Mutating a minibinder against a zinc- or iron-chelating domain protein

The target is a zinc- or iron-chelating domain-containing protein from Eubacteriales: MLKPSEVKKAAKAIEADNIRFRSFLKIHADEEELDKQFLALHNELFAYYDCRKCRNCCKMYKGTFQEDELEKAAGYMNITTDQFKDIFLEFDEREYSYETRHRPCDFLDEDGECKLGDMKPESCKTYPYTNQPERLWSLYSMLNVVEVCPVAFEIFERLKEIYRFKSRQRY

The starting binder has 77 residues: MPRSEEEEEIYALFMQAYGGLPNAEEYFRILYDYYMYGIPLSEGLAAIIPEEERERIIRDFEDFVEGIRFRRRRLRR

Backbone model:
Amino acid sequence: MLKPSEVKKAAKAIEADNIRFRSFLKIHADEEELDKQFLALHNELFAYYDCRKCRNCCKMYKGTFQEDELEKAAGYMNITTDQFKDIFLEFDEREYSYETRHRPCDFLDEDGECKLGDMKPESCKTYPYTNQPERLWSLYSMLNVVEVCPVAFEIFERLKEIYRFKSRQRY
Amino acid sequence: MPRSEEEEEIYALFMQAYGGLPNAEEYFRILYDYYMYGIPLSEGLAAIIPEEERERIIRDFEDFVEGIRFRRRRLRR
Repeated sequence: MLKPSEVKKAAKAIEADNIRFRSFLKIHADEEELDKQFLALHNELFAYYDCRKCRNCCKMYKGTFQEDELEKAAGYMNITTDQFKDIFLEFDEREYSYETRHRPCDFLDEDGECKLGDMKPESCKTYPYTNQPERLWSLYSMLNVVEVCPVAFEIFERLKEIYRFKSRQRY
Repeated sequence: MPRSEEEEEIYALFMQAYGGLPNAEEYFRILYDYYMYGIPLSEGLAAIIPEEERERIIRDFEDFVEGIRFRRRRLRR
């Protein structure tokens, strides 16, 4: 498992292999089998991984809230929805959603915990999406995720072994 | 009308994957208008793309858009 600080450089070093691997999977992988393989690796690798010691995702992305997620987050903070928006969020007209203002995320505490707890948005709960269905149709998006998440990077490398994909680049 | 930076990136990926198809430019325009503006696919794609290929092309297009938007959020913003 790469250290959190090593992931972006490693992913960039093998980026061409990952683009080739996406193309390989689009041709050769069965959709349901790929979902099972992703999920199995997700469960195996996250079982012993402490995300609190990483939080690259919270450091590198702005958290994104849908309109229907604001009330529960604001309630958790004991403030109104309007106060929550005014203090912590900016509206993104292009995606019609609210995003946090800063990197690292204002809700990331010193212990690697989220100040919103279980009321954090769904996009934060499901990141890096490796346990989600329809993985064959999100492989291009996954190339961005493997630059950030050490576990997602490792899952992608393990998939290359399962499919006997021949790497040309090293990290 | 000039393409936005985002549209140009989506266009480049689409043409890399599907540029060899006849009418690839028309396919891109129909998919882009559908995804960005909600313009129905039934008029354009139903007329020119076989049903079995249609779903695959749409799903790949959505993957390109989502991947570019994810990257465009920029880790340094």

All structures and effects on binding described here are computed predictions, not laboratory measurements.

The binder meets the site mainly through its fourth helix. Its Asp63 nestles against the target stretch from Trp137 to Ser141, its Phe70 and Arg71 lie against target Asn144, and salt bridges form on either side. From the first helix, binder Leu13 reaches target Tyr140. Each variant is made from the running best, initially this starting design, and compared with it.

Once E66V and R73M are introduced, the binder is predicted to become weaker. Binder Glu66 only grazes target Ser141, whereas Arg73 forms a salt bridge with target Glu95. Methionine cannot replace that charge, a plausible cause, although the variant has no reliable pose and neither mutation is tested alone.

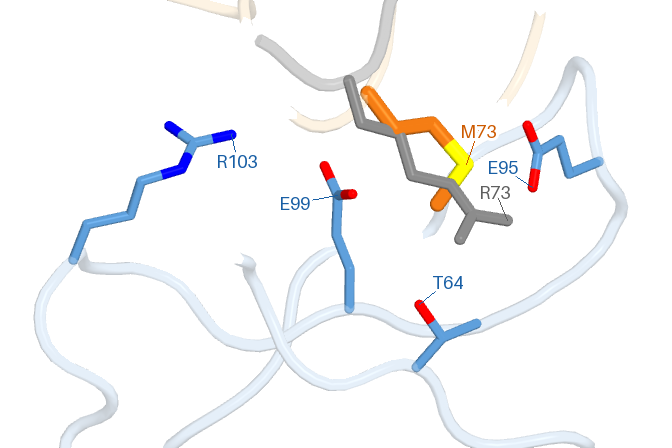
R73M overlaid on the earlier pose near target Glu95 and Arg103, with the old side chain gray, the new one orange and target residues blue. In every panel, a dashed line is a polar contact in that particular model; the text counts only contacts that most of the models share.

If the binder is given R59L, R69Y and R76E, it is expected to bind worse. Binder Arg59 pairs with target Glu31 and Glu134 and rests on Trp137, while the other two arginines hardly reach the target. No clear pose emerges, but leucine would leave both glutamates without that partner.

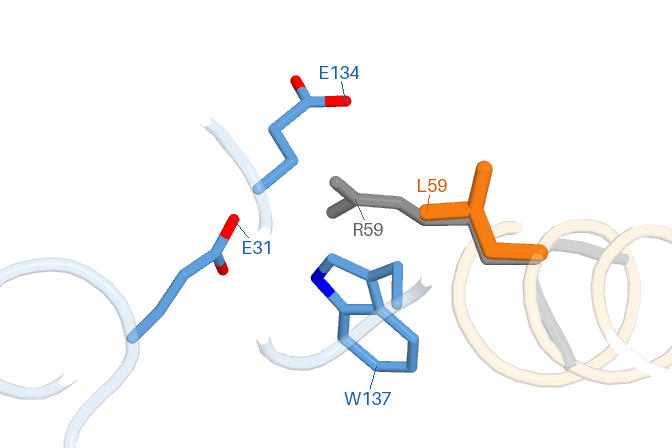
R59L overlaid on the earlier pose, with target Glu31, Glu134 and Trp137.

The E66N and F70Q variant probably binds less strongly, and its modelled placement is uncertain. Binder Phe70 lies against target Tyr61, Tyr127, Asn144 and Val145. Polar glutamine may suit this largely hydrophobic patch poorly, though the change at binder position 66 could contribute.

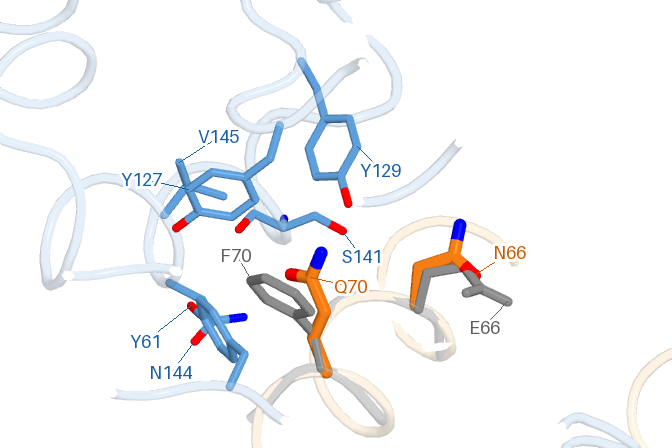
F70Q and E66N overlaid near target Tyr61, Tyr127, Ser141, Asn144 and Val145.

Once R71Y is introduced, predicted binding weakens and no dependable pose remains. Binder Arg71 hydrogen-bonds to target Tyr140 and Asn144. A rigid tyrosine ring presumably cannot reproduce the reach and bonding geometry of the flexible arginine.

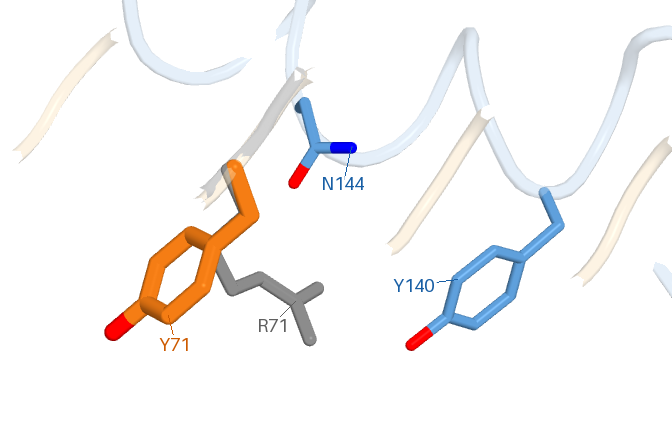
R71Y overlaid beside target Tyr140 and Asn144.

If the binder is given A17F and G67A, it is predicted to bind far better. On the first helix, Ala17 has no lasting target contact, but Phe17 reaches target Ile19 and Tyr140. On the fourth, Ala67 keeps glycine's backbone hydrogen bonds to target Ser141 and Asn144 and adds packing against Tyr140 and Ser141.

Both mutations add nonpolar contact, and alanine also favors a helix more than glycine does, so either could drive the gain. Elsewhere, binder Asp63 gains a backbone hydrogen bond to target Ser141, while binder Arg59 loses its bridge to target Glu31. This variant becomes the running best.

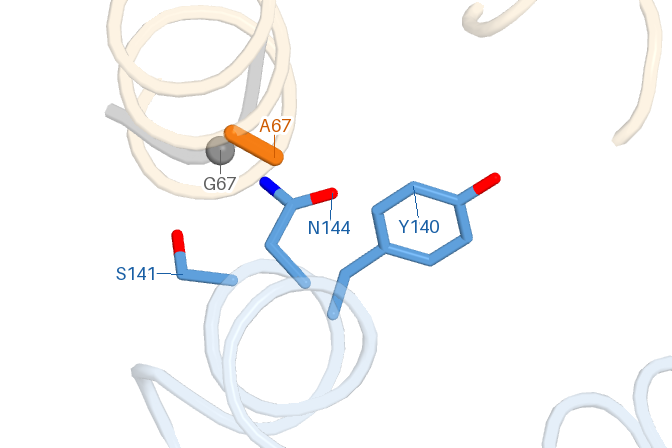
G67A with target Tyr140, Ser141 and Asn144.

The Q16F variant is predicted to bind much less strongly. Binder Gln16 neighbors Phe17 but makes no steady contact with the target, and the variant cannot be placed reliably. The contacts do not explain this loss.

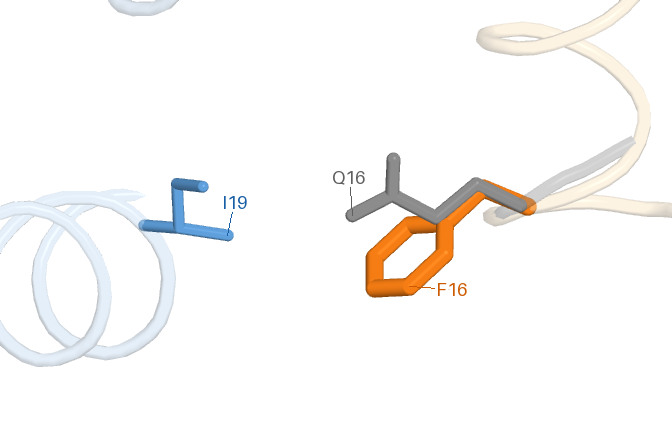
Q16F overlaid near target Ile19.

Once A67N and R73Y are introduced, the modelled binder becomes far weaker and shifts position. Asn67 still touches target Tyr140 but loses alanine's contacts with Ser141 and Asn144. Tyr73 lies against target Gln66, giving up arginine's links to Glu95 and Arg103, and binder Arg59 and Asp60 lose salt bridges too. Crowding at position 67, the lost charge at 73, or both may displace the helix.

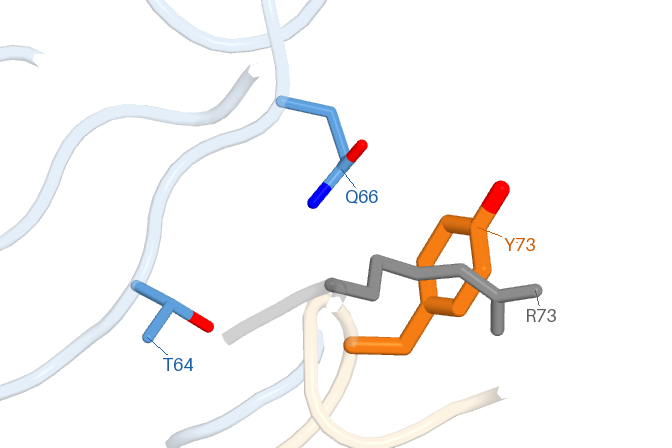
R73Y near target Thr64 and Gln66, with the old binder overlaid on the new pose.

If the binder is given Q16S and L75F, it is expected to bind far worse, with no settled pose. Binder Gln16 has no regular target partner, and Leu75 only brushes target Arg103. The contacts again offer no explanation, though both variants that replace Gln16 fare badly.

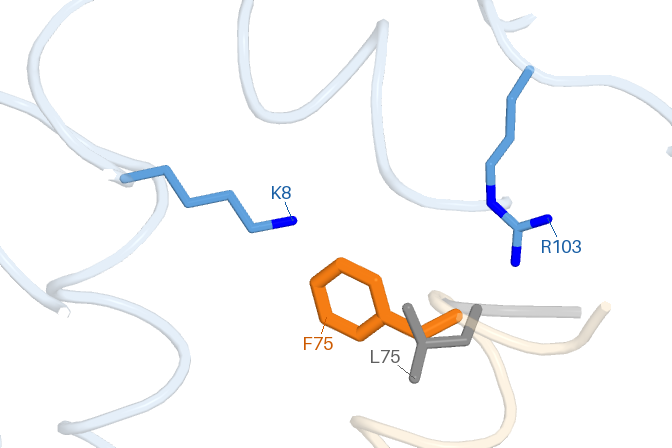
L75F overlaid near target Lys8 and Arg103.

The R71L and R74L variant probably binds much less strongly, and the prediction yields no trustworthy pose. Binder Arg71 hydrogen-bonds to target Asn144, while Arg74 lies on target Met60 and Tyr61 and pairs with Glu147. Leucine side chains can make neither polar interaction. The earlier R71Y result casts suspicion on position 71, but this pair alone cannot separate the two.

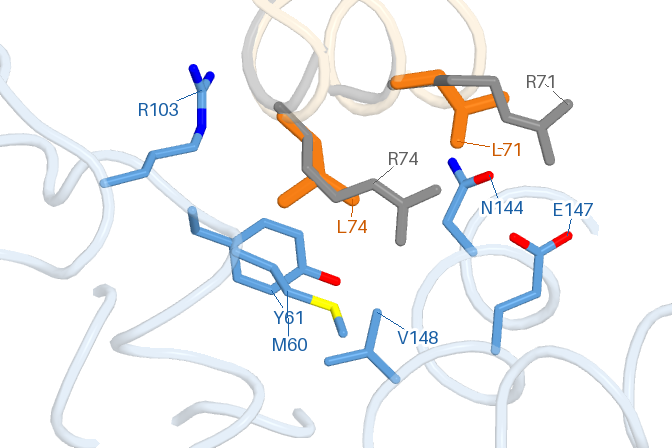
R71L and R74L overlaid near target Met60, Tyr61, Asn144 and Glu147.

Once R76E and R77S are introduced, the binder is computed to be far weaker, and its position is unresolved. In the binder's tail, Arg76 now forms a salt bridge with target Asp92, while Arg77 sits near the like charge of target Arg103. Glutamate at 76 would turn attraction into repulsion, perhaps outweighing any relief from removing Arg77.

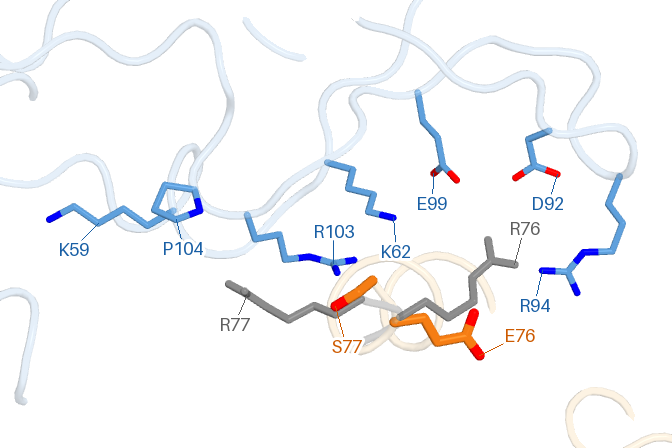
R76E and R77S overlaid near target Asp92, Arg94 and Arg103.

If the binder is given R74L alone, it is predicted to bind far better. Leu74 keeps the packing against target Met60 and Tyr61 and the backbone hydrogen bond to Arg103. The bridge to target Glu147 disappears, as do backbone hydrogen bonds from binder Asp63 and Ala67 to target Ser141.

No new contact accounts for the gain, but leucine may cover this nonpolar patch without the cost of partly burying a charge. The result also points to R71L as the harmful half of the earlier pair. R74L joins the running best.

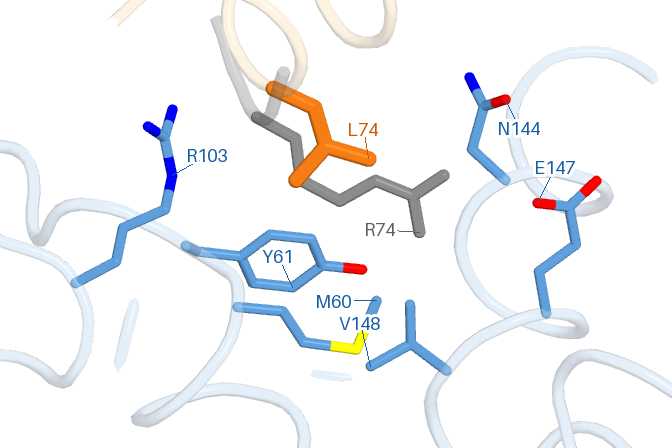
R74L with target Met60, Tyr61, Arg103 and Glu147.

The L13V, Y37R and F70M variant is expected to bind more strongly. Binder Val13 touches target Tyr140 as leucine does, and position 37, on the second helix, has no steady target contact before or after. Met70 keeps contact with target Asn144 and trades Tyr61 for Val145, perhaps because a flexible nonpolar chain fits the surface more easily.

The gain comes despite losses that include the salt bridge from binder Asp63 to target Arg22. No single mutation can take the credit, and all three are carried forward.

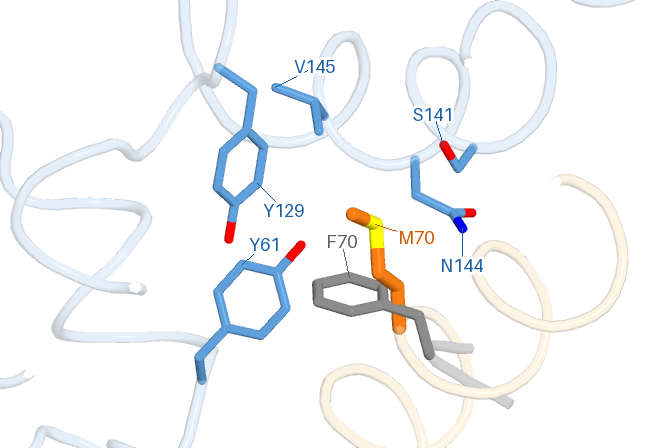
F70M with target Tyr61, Asn144 and Val145.

Once E6N, R56M and D63L are introduced, predicted binding becomes far weaker, with no credible pose. Binder Glu6 pairs with target Arg94, and Arg56 leans on target Trp137. Binder Asp63 hydrogen-bonds to the target backbone at Leu139, Tyr140 and Ser141, and to the Ser141 side chain. Leucine cannot accept those bonds, making D63L the likeliest cause, though it is not isolated.

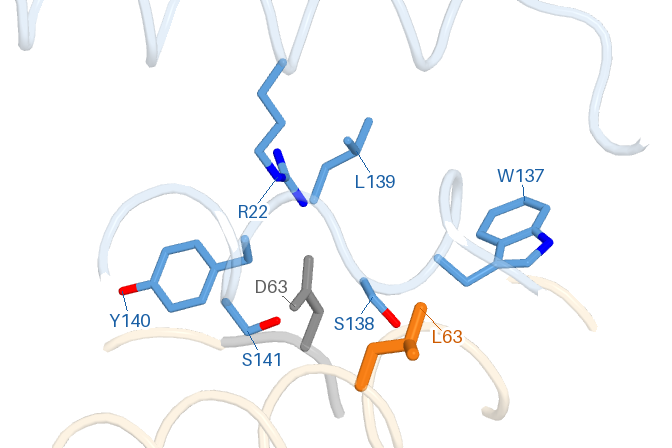
D63L with target Arg22 and the stretch from Trp137 to Ser141.

If the binder is given M36I and L75F, it will likely bind about the same, according to the prediction. Binder position 36 stays out of contact, and Phe75 only skims target Lys8, Arg103 and Glu147, where leucine has no steady contact. Binder Arg71 gains a salt bridge with target Glu147 without evident benefit, so the running best stands.

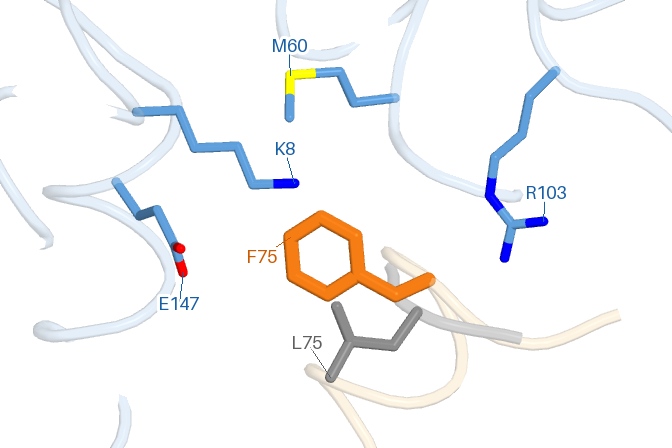
L75F with target Lys8, Met60, Arg103 and Glu147.

The P22E and L74M variant is predicted to bind about as strongly, and is not kept. Binder position 22 lies in a loop with no target partner. Like leucine, Met74 touches target Tyr61 and Val148, but it exchanges Met60 for Asn144 and adds a backbone hydrogen bond to Arg103. This patch appears to accept either nonpolar side chain.

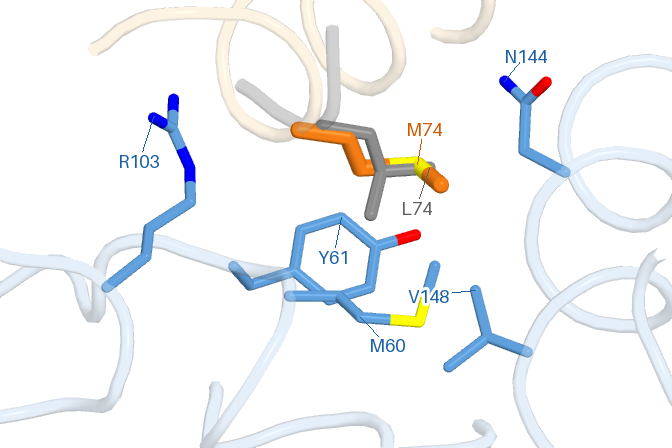
L74M with target Met60, Tyr61, Asn144 and Val148.

Once P22E and A47E are introduced, the modelled binder becomes neither clearly tighter nor weaker. Neither the loop position nor position 47, on the third helix, engages the target before or after. The new charges presumably face solvent, and neither is carried forward.

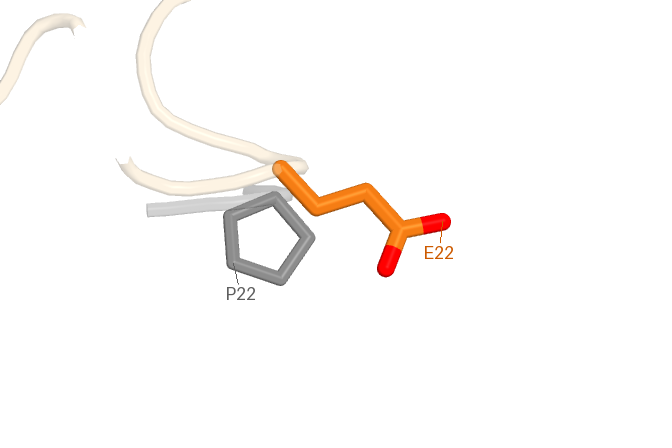
P22E, with no target residue close enough to draw.

If the binder is given E55R, it is expected to bind much as before. Position 55 is on the fourth helix, yet neither side chain holds a target contact. The bridge from binder Glu6 to target Arg94 drops out, suggesting that it contributes little. The running best is unchanged.

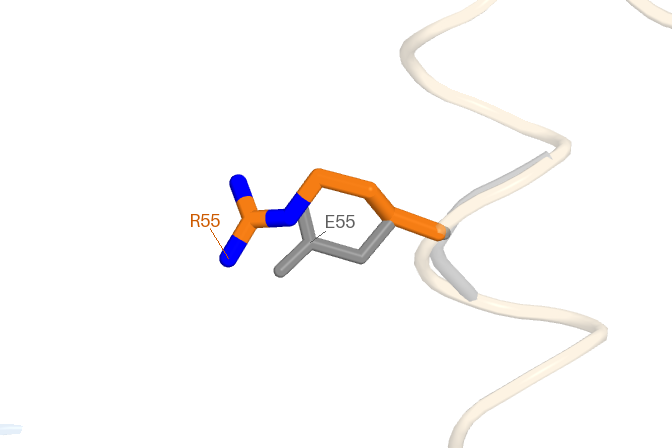
E55R, with no target residue near enough to show.

The L75F variant probably binds as strongly as the running best in the model, and is not kept. Unlike leucine, Phe75 rests on target Lys8, and binder Arg71 again pairs with target Glu147, but these additions seem to matter little. This tolerance suggests that Q16S caused the earlier loss when paired with L75F, although the binder has changed since then.

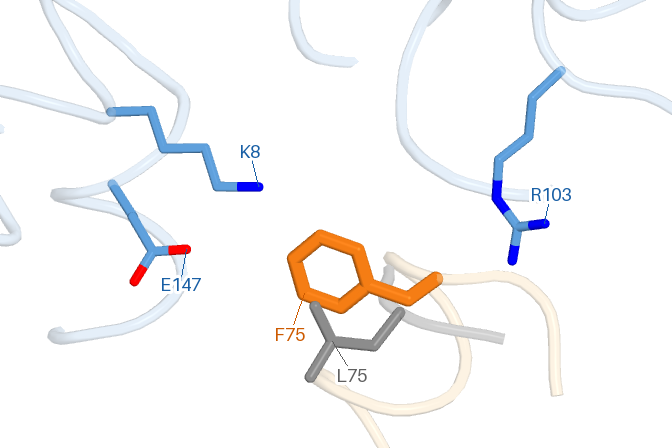
L75F with target Lys8, Arg103 and Glu147.

The best design overall carries L13V, A17F, Y37R, G67A, F70M and R74L. It has a confidently modelled interface and is predicted to bind far better than the start: MPRSEEEEEIYAVFMQFYGGLPNAEEYFRILYDYYMRGIPLSEGLAAIIPEEERERIIRDFEDFVEAIRMRRRLLRR

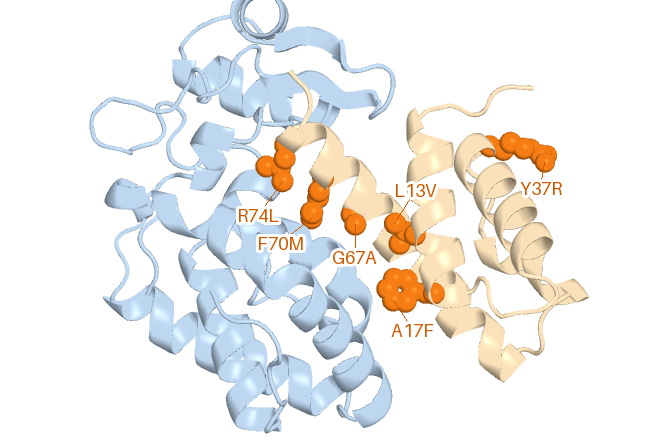
The final complex, with the target pale blue, the binder pale orange and side chains that differ from the start as orange spheres.

The predictions favor a helix laid along target Trp137 to Val148, with a polar anchor and close nonpolar packing. Binder Asp63 appears to supply the anchor by bonding to the target backbone. A small alanine at binder position 67 and a phenylalanine at 17 are favored together around target Tyr140. Binder position 70 suits a nonpolar residue such as methionine against target Asn144 and Val145, and position 74 suits leucine or methionine over arginine beside target Tyr61.

Around this core, the predictions favor keeping binder Arg71 against target Asn144, and binder Arg59 and Arg73 opposite target Glu134 and Glu95. They argue against replacing binder Gln16, for reasons the contacts do not reveal. On the less direct evidence of combined mutations, they also disfavor leucine at binder position 63, asparagine at 67, glutamine at 70 and glutamate at 76.